The target is an acyl carrier protein from Hymenobacteraceae.

Target sequence: MYDVSSLVRFELARLISKRRQKDLSQVLYSSSFSQLELGLVDVIDLLFEIEQQYFIHVPDKYLVHSLEDVVSLICGNSAPEPFSYQSSAAGKALCF

Starting nanobody, numbered sequentially along its chain: EVQLVESGGGLVQAGGSLRLSCVASGITFGLYFMAWYRQPPGNERDWVATIIGEGTYYADSVKGRFTVSRDNAKNTLYLQMNSLEPEDTATYYCWDIGRNIWGQGTLVTVSS

The two are predicted to dock like this:
Amino acid sequence: MYDVSSLVRFELARLISKRRQKDLSQVLYSSSFSQLELGLVDVIDLLFEIEQQYFIHVPDKYLVHSLEDVVSLICGNSAPEPFSYQSSAAGKALCF
Amino acid sequence: EVQLVESGGGLVQAGGSLRLSCVASGITFGLYFMAWYRQPPGNERDWVATIIGEGTYYADSVKGRFTVSRDNAKNTLYLQMNSLEPEDTATYYCWDIGRNIWGQGTLVTVSS
């Protein structure tokens, strides 16, 4: 069974690939937006586009450095505690 | 505040069809991160379908029989259920992934 966080990640990667003309596999396997050669302004603009496209809120955009950060915001948006390095399973539980 | 209300459940004979609706109340411009789950009687909640952006995804047990869709103008998520089987009997829940909000569920009972 595919978890929801993996599906969110995949669809966001497709959007980033389309909007910034990056290869989809490059987006999926990069650990940060800087590895995709996206500067701070590019990332902030991308995050505004994501907000507009999906009608979600991304606070503190200057702190978002990776696709995984965006996935965590979407999948854990209503959690009272931040989902940090406790385990990778914690992120899946939020979207589950 | 956004709330989700499911409807469209009921009693249906095997082979029949139902369409479930999940209406979002509140101010929303789209339902782009949504899922359907179901809880069969006496069992744990199972994933059914997910719609994310333009992508739709289905559990193997419902693929080809169920279709998730949205109508943003009506703030409504749909689950079209065809070729229903008794094992589809469950309470069906919609989930707004981005807001982490669940509906209260709608019961679907499929009789032989």

All structures and effects on binding described here come from computation, not experiment.

What happens when the binder takes Ile52 to Phe and Asn100 to Glu? Ile52, in CDR2, rests on the target's Leu7, Val8 and Glu11, and Asn100, in CDR3, on its Ser78.

Prediction: Computed binding goes down. No reliable pose emerges, so neither substitution can be singled out.

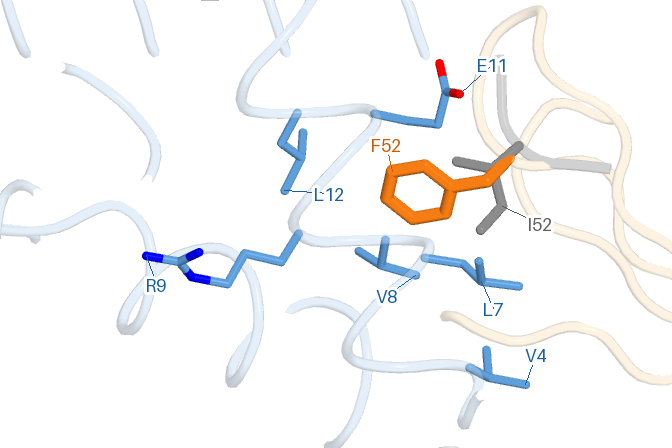
Ile52 to Phe, overlaid on the earlier pose near target Leu7, Val8 and Glu11, with the old side chain gray, the new one orange and target residues blue. Here and below, any dashes link polar atoms that lie close in one sampled model; the text follows the consensus of the predictions, so the two can differ.

In CDR1, Tyr32 lies against target Tyr54. How does Tyr32 to Asp fare?

Prediction: The variant is a poorer predicted binder, with an uncertain placement. A small, charged side chain probably cannot replace the contact between aromatic rings.

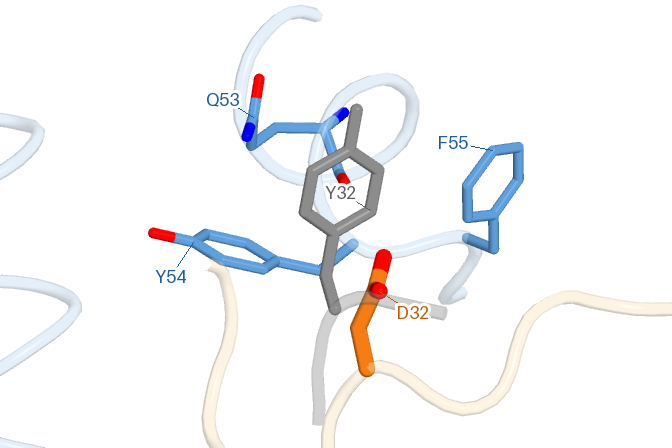
Tyr32 to Asp beside target Gln53, Tyr54 and Phe55.

What about Ile52 to His with Tyr57 to Phe? Both original residues touch target Leu7 and Glu11; Ile52 also reaches Val8, and Tyr57 hydrogen-bonds to Glu11.

Prediction: The modelled interaction gets weaker, and no dependable pose is found. Added polarity at 52 or the missing hydroxyl at 57 could be responsible.

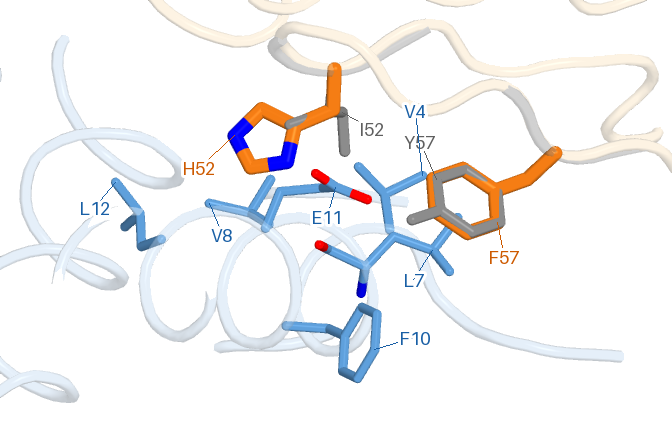
Ile52 to His and Tyr57 to Phe, overlaid on the earlier pose near target Leu7, Val8 and Glu11.

Gly98, in CDR3, only grazes target Ile74 and Asn77. What does Gly98 to Ile do?

Prediction: It is predicted to be tolerated, without gain, and is not kept. The binder shifts and its Trp102 meets target Pro82, but Ile98 merely brushes Ile56 and Ile74, apparently adding little.

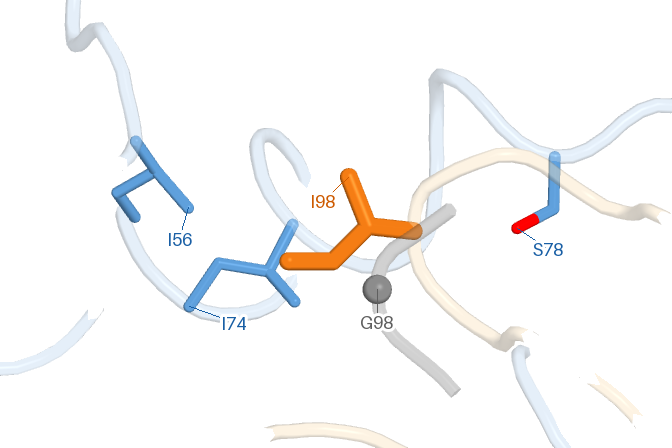
Gly98 to Ile near target Ile56, Ile74 and Ser78.

The binder's Arg99 hydrogen-bonds to the backbone of target Phe55. Does Arg99 to Tyr change anything?

Prediction: Computed binding stays level, and Arg99 remains. The pose shifts and Tyr99 finds no lasting partner, suggesting that the hydrogen bond is dispensable.

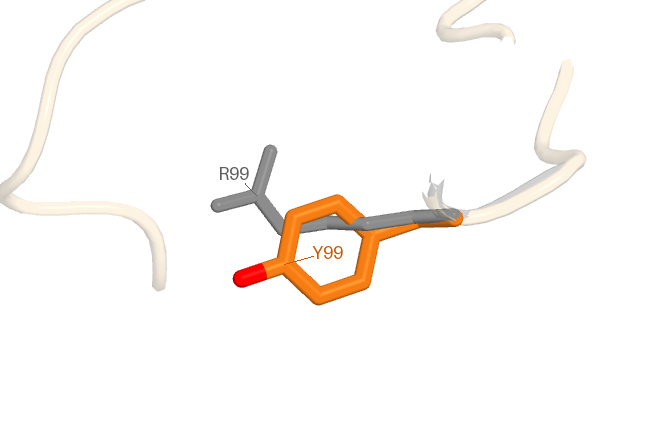
Arg99 to Tyr, with the old binder overlaid on the new pose.

Back at Gly98, with its faint contact to target Ile74 and Asn77, how does Gly98 to Asn compare?

Prediction: The variant is predicted to bind more tightly and becomes the working design. Asn98 settles against Ile74. In the shifted pose, binder Trp47 reaches target Leu7 and Tyr57 reaches Phe10, while Asn100 leaves Ser78. The benefit may come from this reseating as a whole.

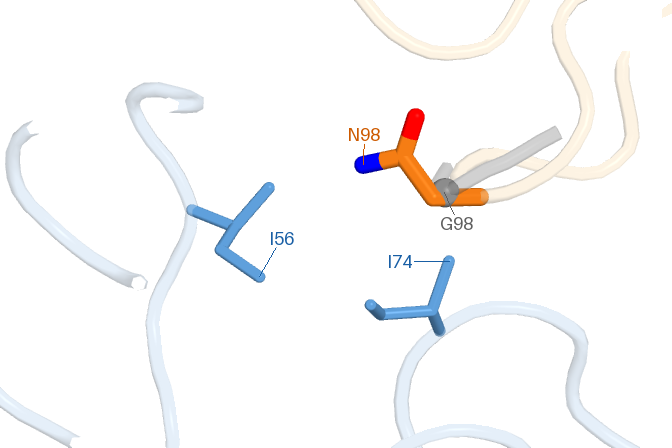
Gly98 to Asn beside target Ile56 and Ile74.

Arg99 now has no consistent contact with the target. What follows from Arg99 to Leu?

Prediction: The modelled interaction is about the same, so the working design stands. Leu99 is equally unengaged, which probably explains the result. Neighbouring Asn98 trades its packing on target Ile74 for a hydrogen bond to that residue's backbone.

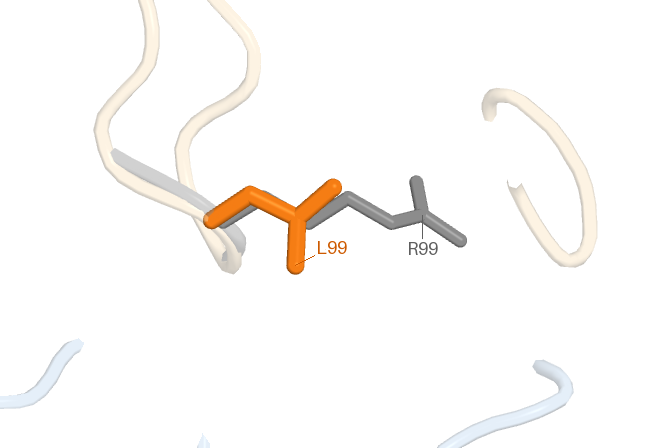
Arg99 to Leu, with the old binder overlaid on the new pose.

In CDR1, Phe29 touches target Phe55, and Phe33 sits among Val8, Tyr54, Ile56 and Ile74. What is the effect of Phe29 to Trp with Phe33 to Thr?

Prediction: The pair is predicted to be severely damaging and yields no reliable pose. Removing the ring from that hydrophobic cluster is a plausible cause, though the bulkier Trp29 may contribute.

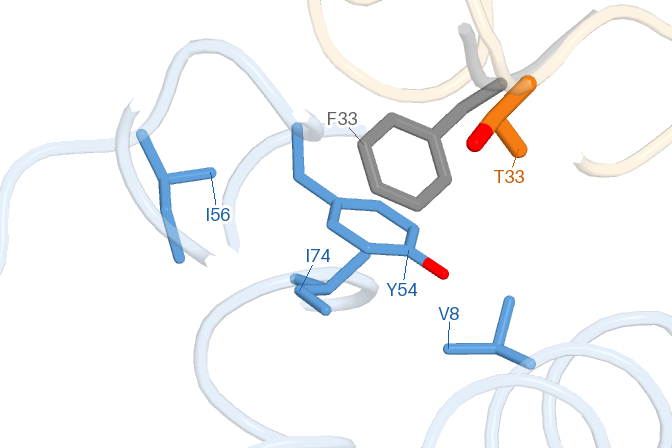
Phe33 to Thr among target Val8, Tyr54, Ile56 and Ile74.

Tyr32 now contacts target Tyr54 and Phe55, while the binder's Gly55, in CDR2, skims Glu11. How do Tyr32 to Pro and Gly55 to Arg fare together?

Prediction: Computed binding goes down. Pro32 keeps only Tyr54, and Phe33 slips off target Ile56. Arg55 forms a salt bridge with Glu11 but approaches the target's positively charged Arg14. Lost packing and repulsion may both count.

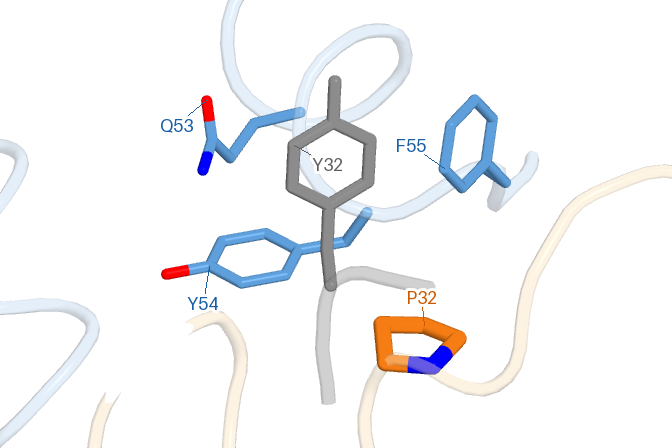
Tyr32 to Pro beside target Gln53, Tyr54 and Phe55.

What if the binder takes Phe29 to Leu and Gly55 to Ser? The old residues lie against target Phe55 and lightly on Glu11, respectively.

Prediction: This is a better predicted binder, and both substitutions enter the working design. Leu29 retains the Phe55 contact, and Ser55 hydrogen-bonds to Glu11 and Arg14. Binder Trp102 gains target Pro82, while Tyr57 leaves Phe10. A small, neutral hydroxyl plausibly suits the oppositely charged pair, but its share is not isolated.

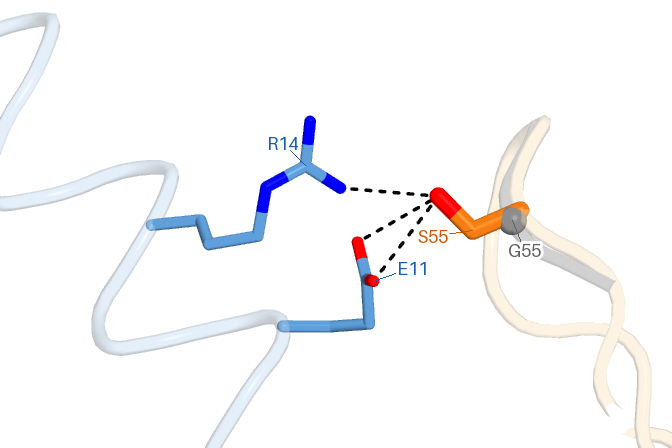
Gly55 to Ser near target Glu11 and Arg14, with the old binder overlaid on the new pose.

Tyr32 rests on target Tyr54 and Phe55; Tyr57 touches Leu7 and hydrogen-bonds to Glu11. What comes of Tyr32 to Asp with Tyr57 to Phe?

Prediction: The variant is predicted to bind more weakly. It docks differently, with Asp32 against target Tyr2 and Phe57 against Leu7 and Phe10. Asp32 was unfavorable alone, so it may be enough to explain this.

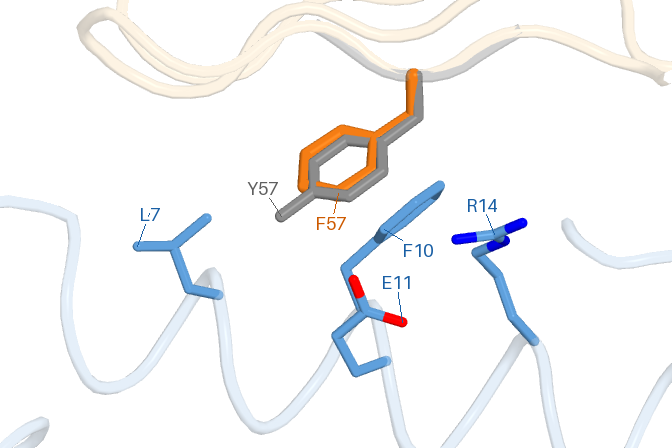
Tyr57 to Phe near target Leu7, Phe10 and Glu11, with the old binder overlaid on the new pose.

And Tyr32 to Pro with Asn98 to Glu, where Tyr32 contacts target Tyr54 and Phe55, and Asn98 contacts Ile74?

Prediction: The modelled interaction gets much weaker. Pro32 again loses Phe55, Glu98 only skirts Ile56, Ile74, Asn77 and Ser78, and binder Trp102 leaves Pro82. A charge beside the target's isoleucines may compound the loss of the ring.

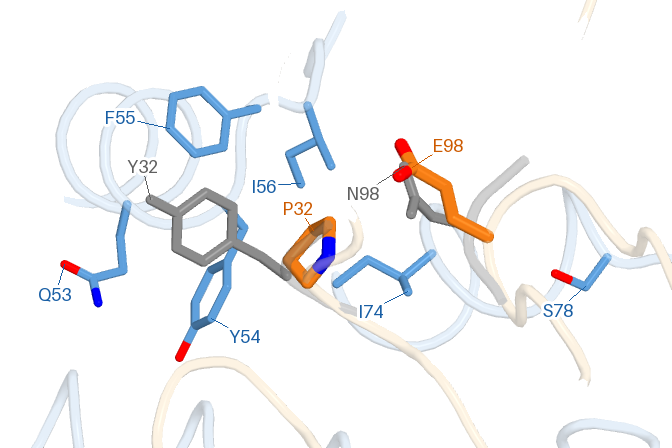
Asn98 to Glu and Tyr32 to Pro, with target Tyr54, Phe55, Ile56 and Ile74.

In CDR2, Thr50 touches target Leu7 and Tyr58 brushes Tyr2. How do Thr50 to Tyr and Tyr58 to Lys perform?

Prediction: The combination is predicted to be advantageous and is carried forward. Tyr50 spreads across target Tyr2, Val4 and Leu7, while Lys58 stays marginal. Binder Trp47 reaches Met1, and Asn98 and Arg99 bond to the target's backbone, although Ser55 and Tyr57 lose their hydrogen bonds to Glu11. Broader hydrophobic coverage is a likely, though not isolated, cause.

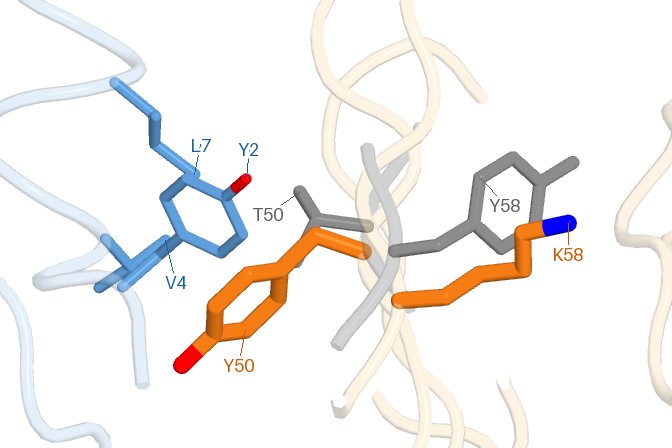
Thr50 to Tyr and Tyr58 to Lys, with target Tyr2, Val4 and Leu7.

The binder's Gly53 makes glancing contact with target Glu11 and Tyr54. What does Gly53 to Asn bring?

Prediction: Computed binding goes down sharply. Yet Asn53 hydrogen-bonds to Tyr54, and binder Ser55 and Tyr57 regain their bonds to Glu11. These contacts do not explain the loss; the loop may need glycine's flexibility.

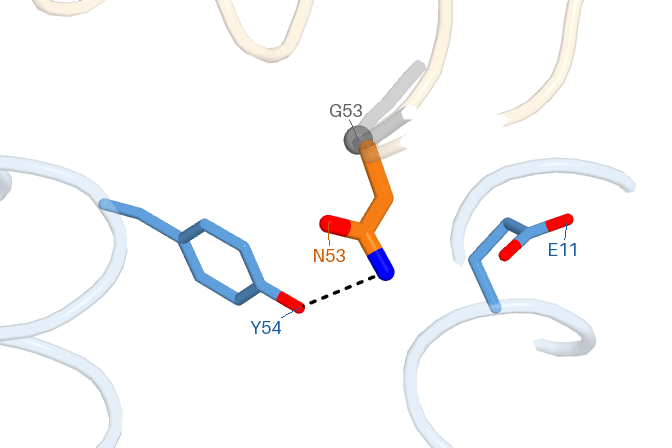
Gly53 to Asn near target Glu11 and Tyr54.

In CDR3, Trp95 lies on target Pro80 and Ile97 on Val4. What results from Trp95 to Asp with Ile97 to Thr?

Prediction: The variant is a far poorer predicted binder. Both new residues lie by target Leu94, Asp95 only loosely. As the pose moves, binder Tyr32 loses Phe55 and Phe33 loses Ile56, despite new CDR1 contacts with Gln53 and Phe55. The smaller, polar side chains probably remove hydrophobic support.

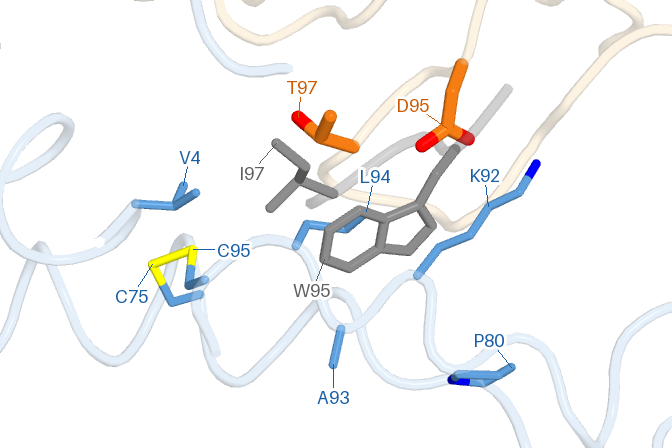
Ile97 to Thr and Trp95 to Asp, with target Val4, Pro80 and Leu94.

Asn100 is again touching target Ser78. What is the effect of Asn100 to Ile?

Prediction: It is predicted to be strongly damaging. Ile100 lies on Pro80 instead, and binder Arg99 loses its backbone bond, while Ser55 gains a bond to Arg14. Asparagine's polar amide may suit Ser78 or help shape the loop.

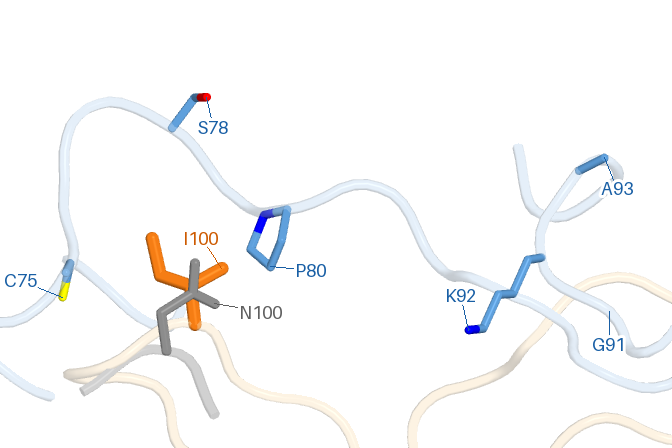
Asn100 to Ile near target Ser78 and Pro80.

With Arg99 bonded to the backbone of target Phe55 in the working design, how does Arg99 to Ser fare?

Prediction: Computed binding is essentially unchanged, and the substitution is left out. Ser99 makes no stable contact, while Asn98 bonds to the backbone of target Leu73. Position 99 again appears to matter little.

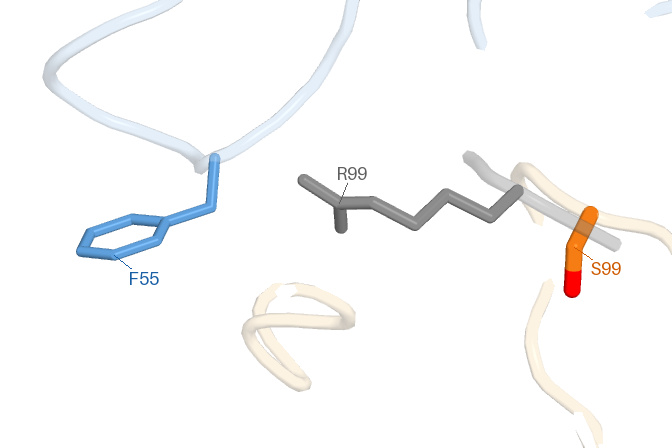
Arg99 to Ser near target Phe55.

Leu29 now just brushes target Phe55, and Tyr50 covers Tyr2, Val4 and Leu7. What happens with Leu29 to Phe and Tyr50 to Thr?

Prediction: The modelled interaction gets weaker. Phe29 is just as peripheral, whereas Thr50 keeps only Leu7. Binder Trp47 leaves Met1 and Asn98 loses its bond to Ile74, though Ser55 bonds to Glu11 and Arg14. This points toward the ring at 50, without proving it.

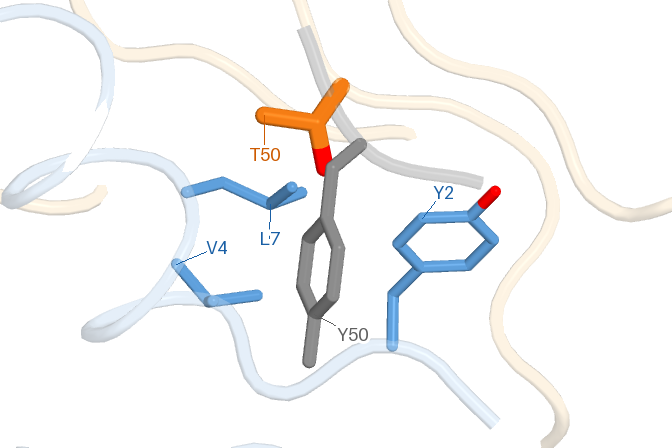
Tyr50 to Thr beside target Tyr2, Val4 and Leu7.

Asn98 hydrogen-bonds to the backbone of target Ile74. What does Asn98 to Tyr do?

Prediction: Computed binding goes up, and Tyr98 joins the working design. It nestles against target Ile56 and Ile74 and hydrogen-bonds to the backbone of His57; binder Ser55 also bonds to Arg14. Tyrosine seems to supply both a hydrophobic face and a polar tip, where isoleucine offered only the former.

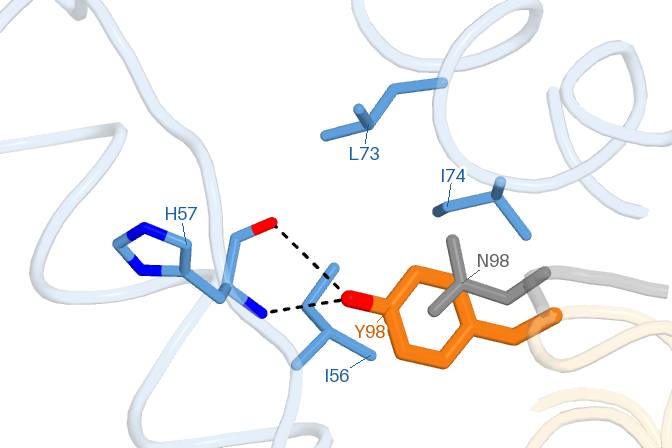
Asn98 to Tyr among target Ile56, His57, Leu73 and Ile74.

The best design overall carries Phe29 to Leu, Thr50 to Tyr, Gly55 to Ser, Tyr58 to Lys and Gly98 to Tyr. It is predicted to bind far more tightly than the starting nanobody, with a confidently modelled interface.

Final sequence: EVQLVESGGGLVQAGGSLRLSCVASGITLGLYFMAWYRQPPGNERDWVAYIIGESTYKADSVKGRFTVSRDNAKNTLYLQMNSLEPEDTATYYCWDIYRNIWGQGTLVTVSS

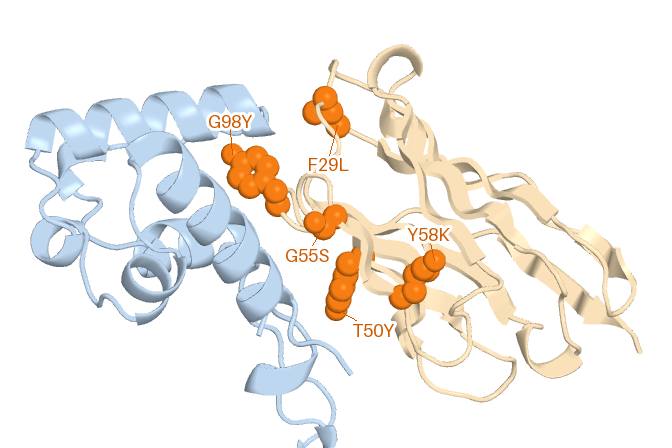
The final complex, with the target pale blue, the binder pale orange and side chains that differ from the start as orange spheres.

The predictions favor broad hydrophobic coverage of this target, largely by aromatic rings. Binder Tyr32 and Phe33 meet the patch formed by target Val8, Tyr54, Phe55, Ile56 and Ile74, and Tyr98 extends that coverage while bonding to the backbone. Binder Trp47, Tyr50, Ile52, Tyr57 and Ile97 cover the target's N-terminal stretch, including Tyr2, Val4 and Leu7. At the edges, the favored designs have neutral polar groups: Ser55 by target Arg14, and Asn100 by Ser78. Position 99 accepts varied side chains.

The predictions argue against Asp at binder position 32, Asn in place of Gly53, and Ile at 100. On evidence from paired substitutions only, they also disfavor Pro at 32, Phe or His at 52, Arg at 55, Phe at 57, Glu at 98, and small polar residues at 33, 50, 95 and 97. An added hydrogen bond or salt bridge does not by itself ensure better computed binding.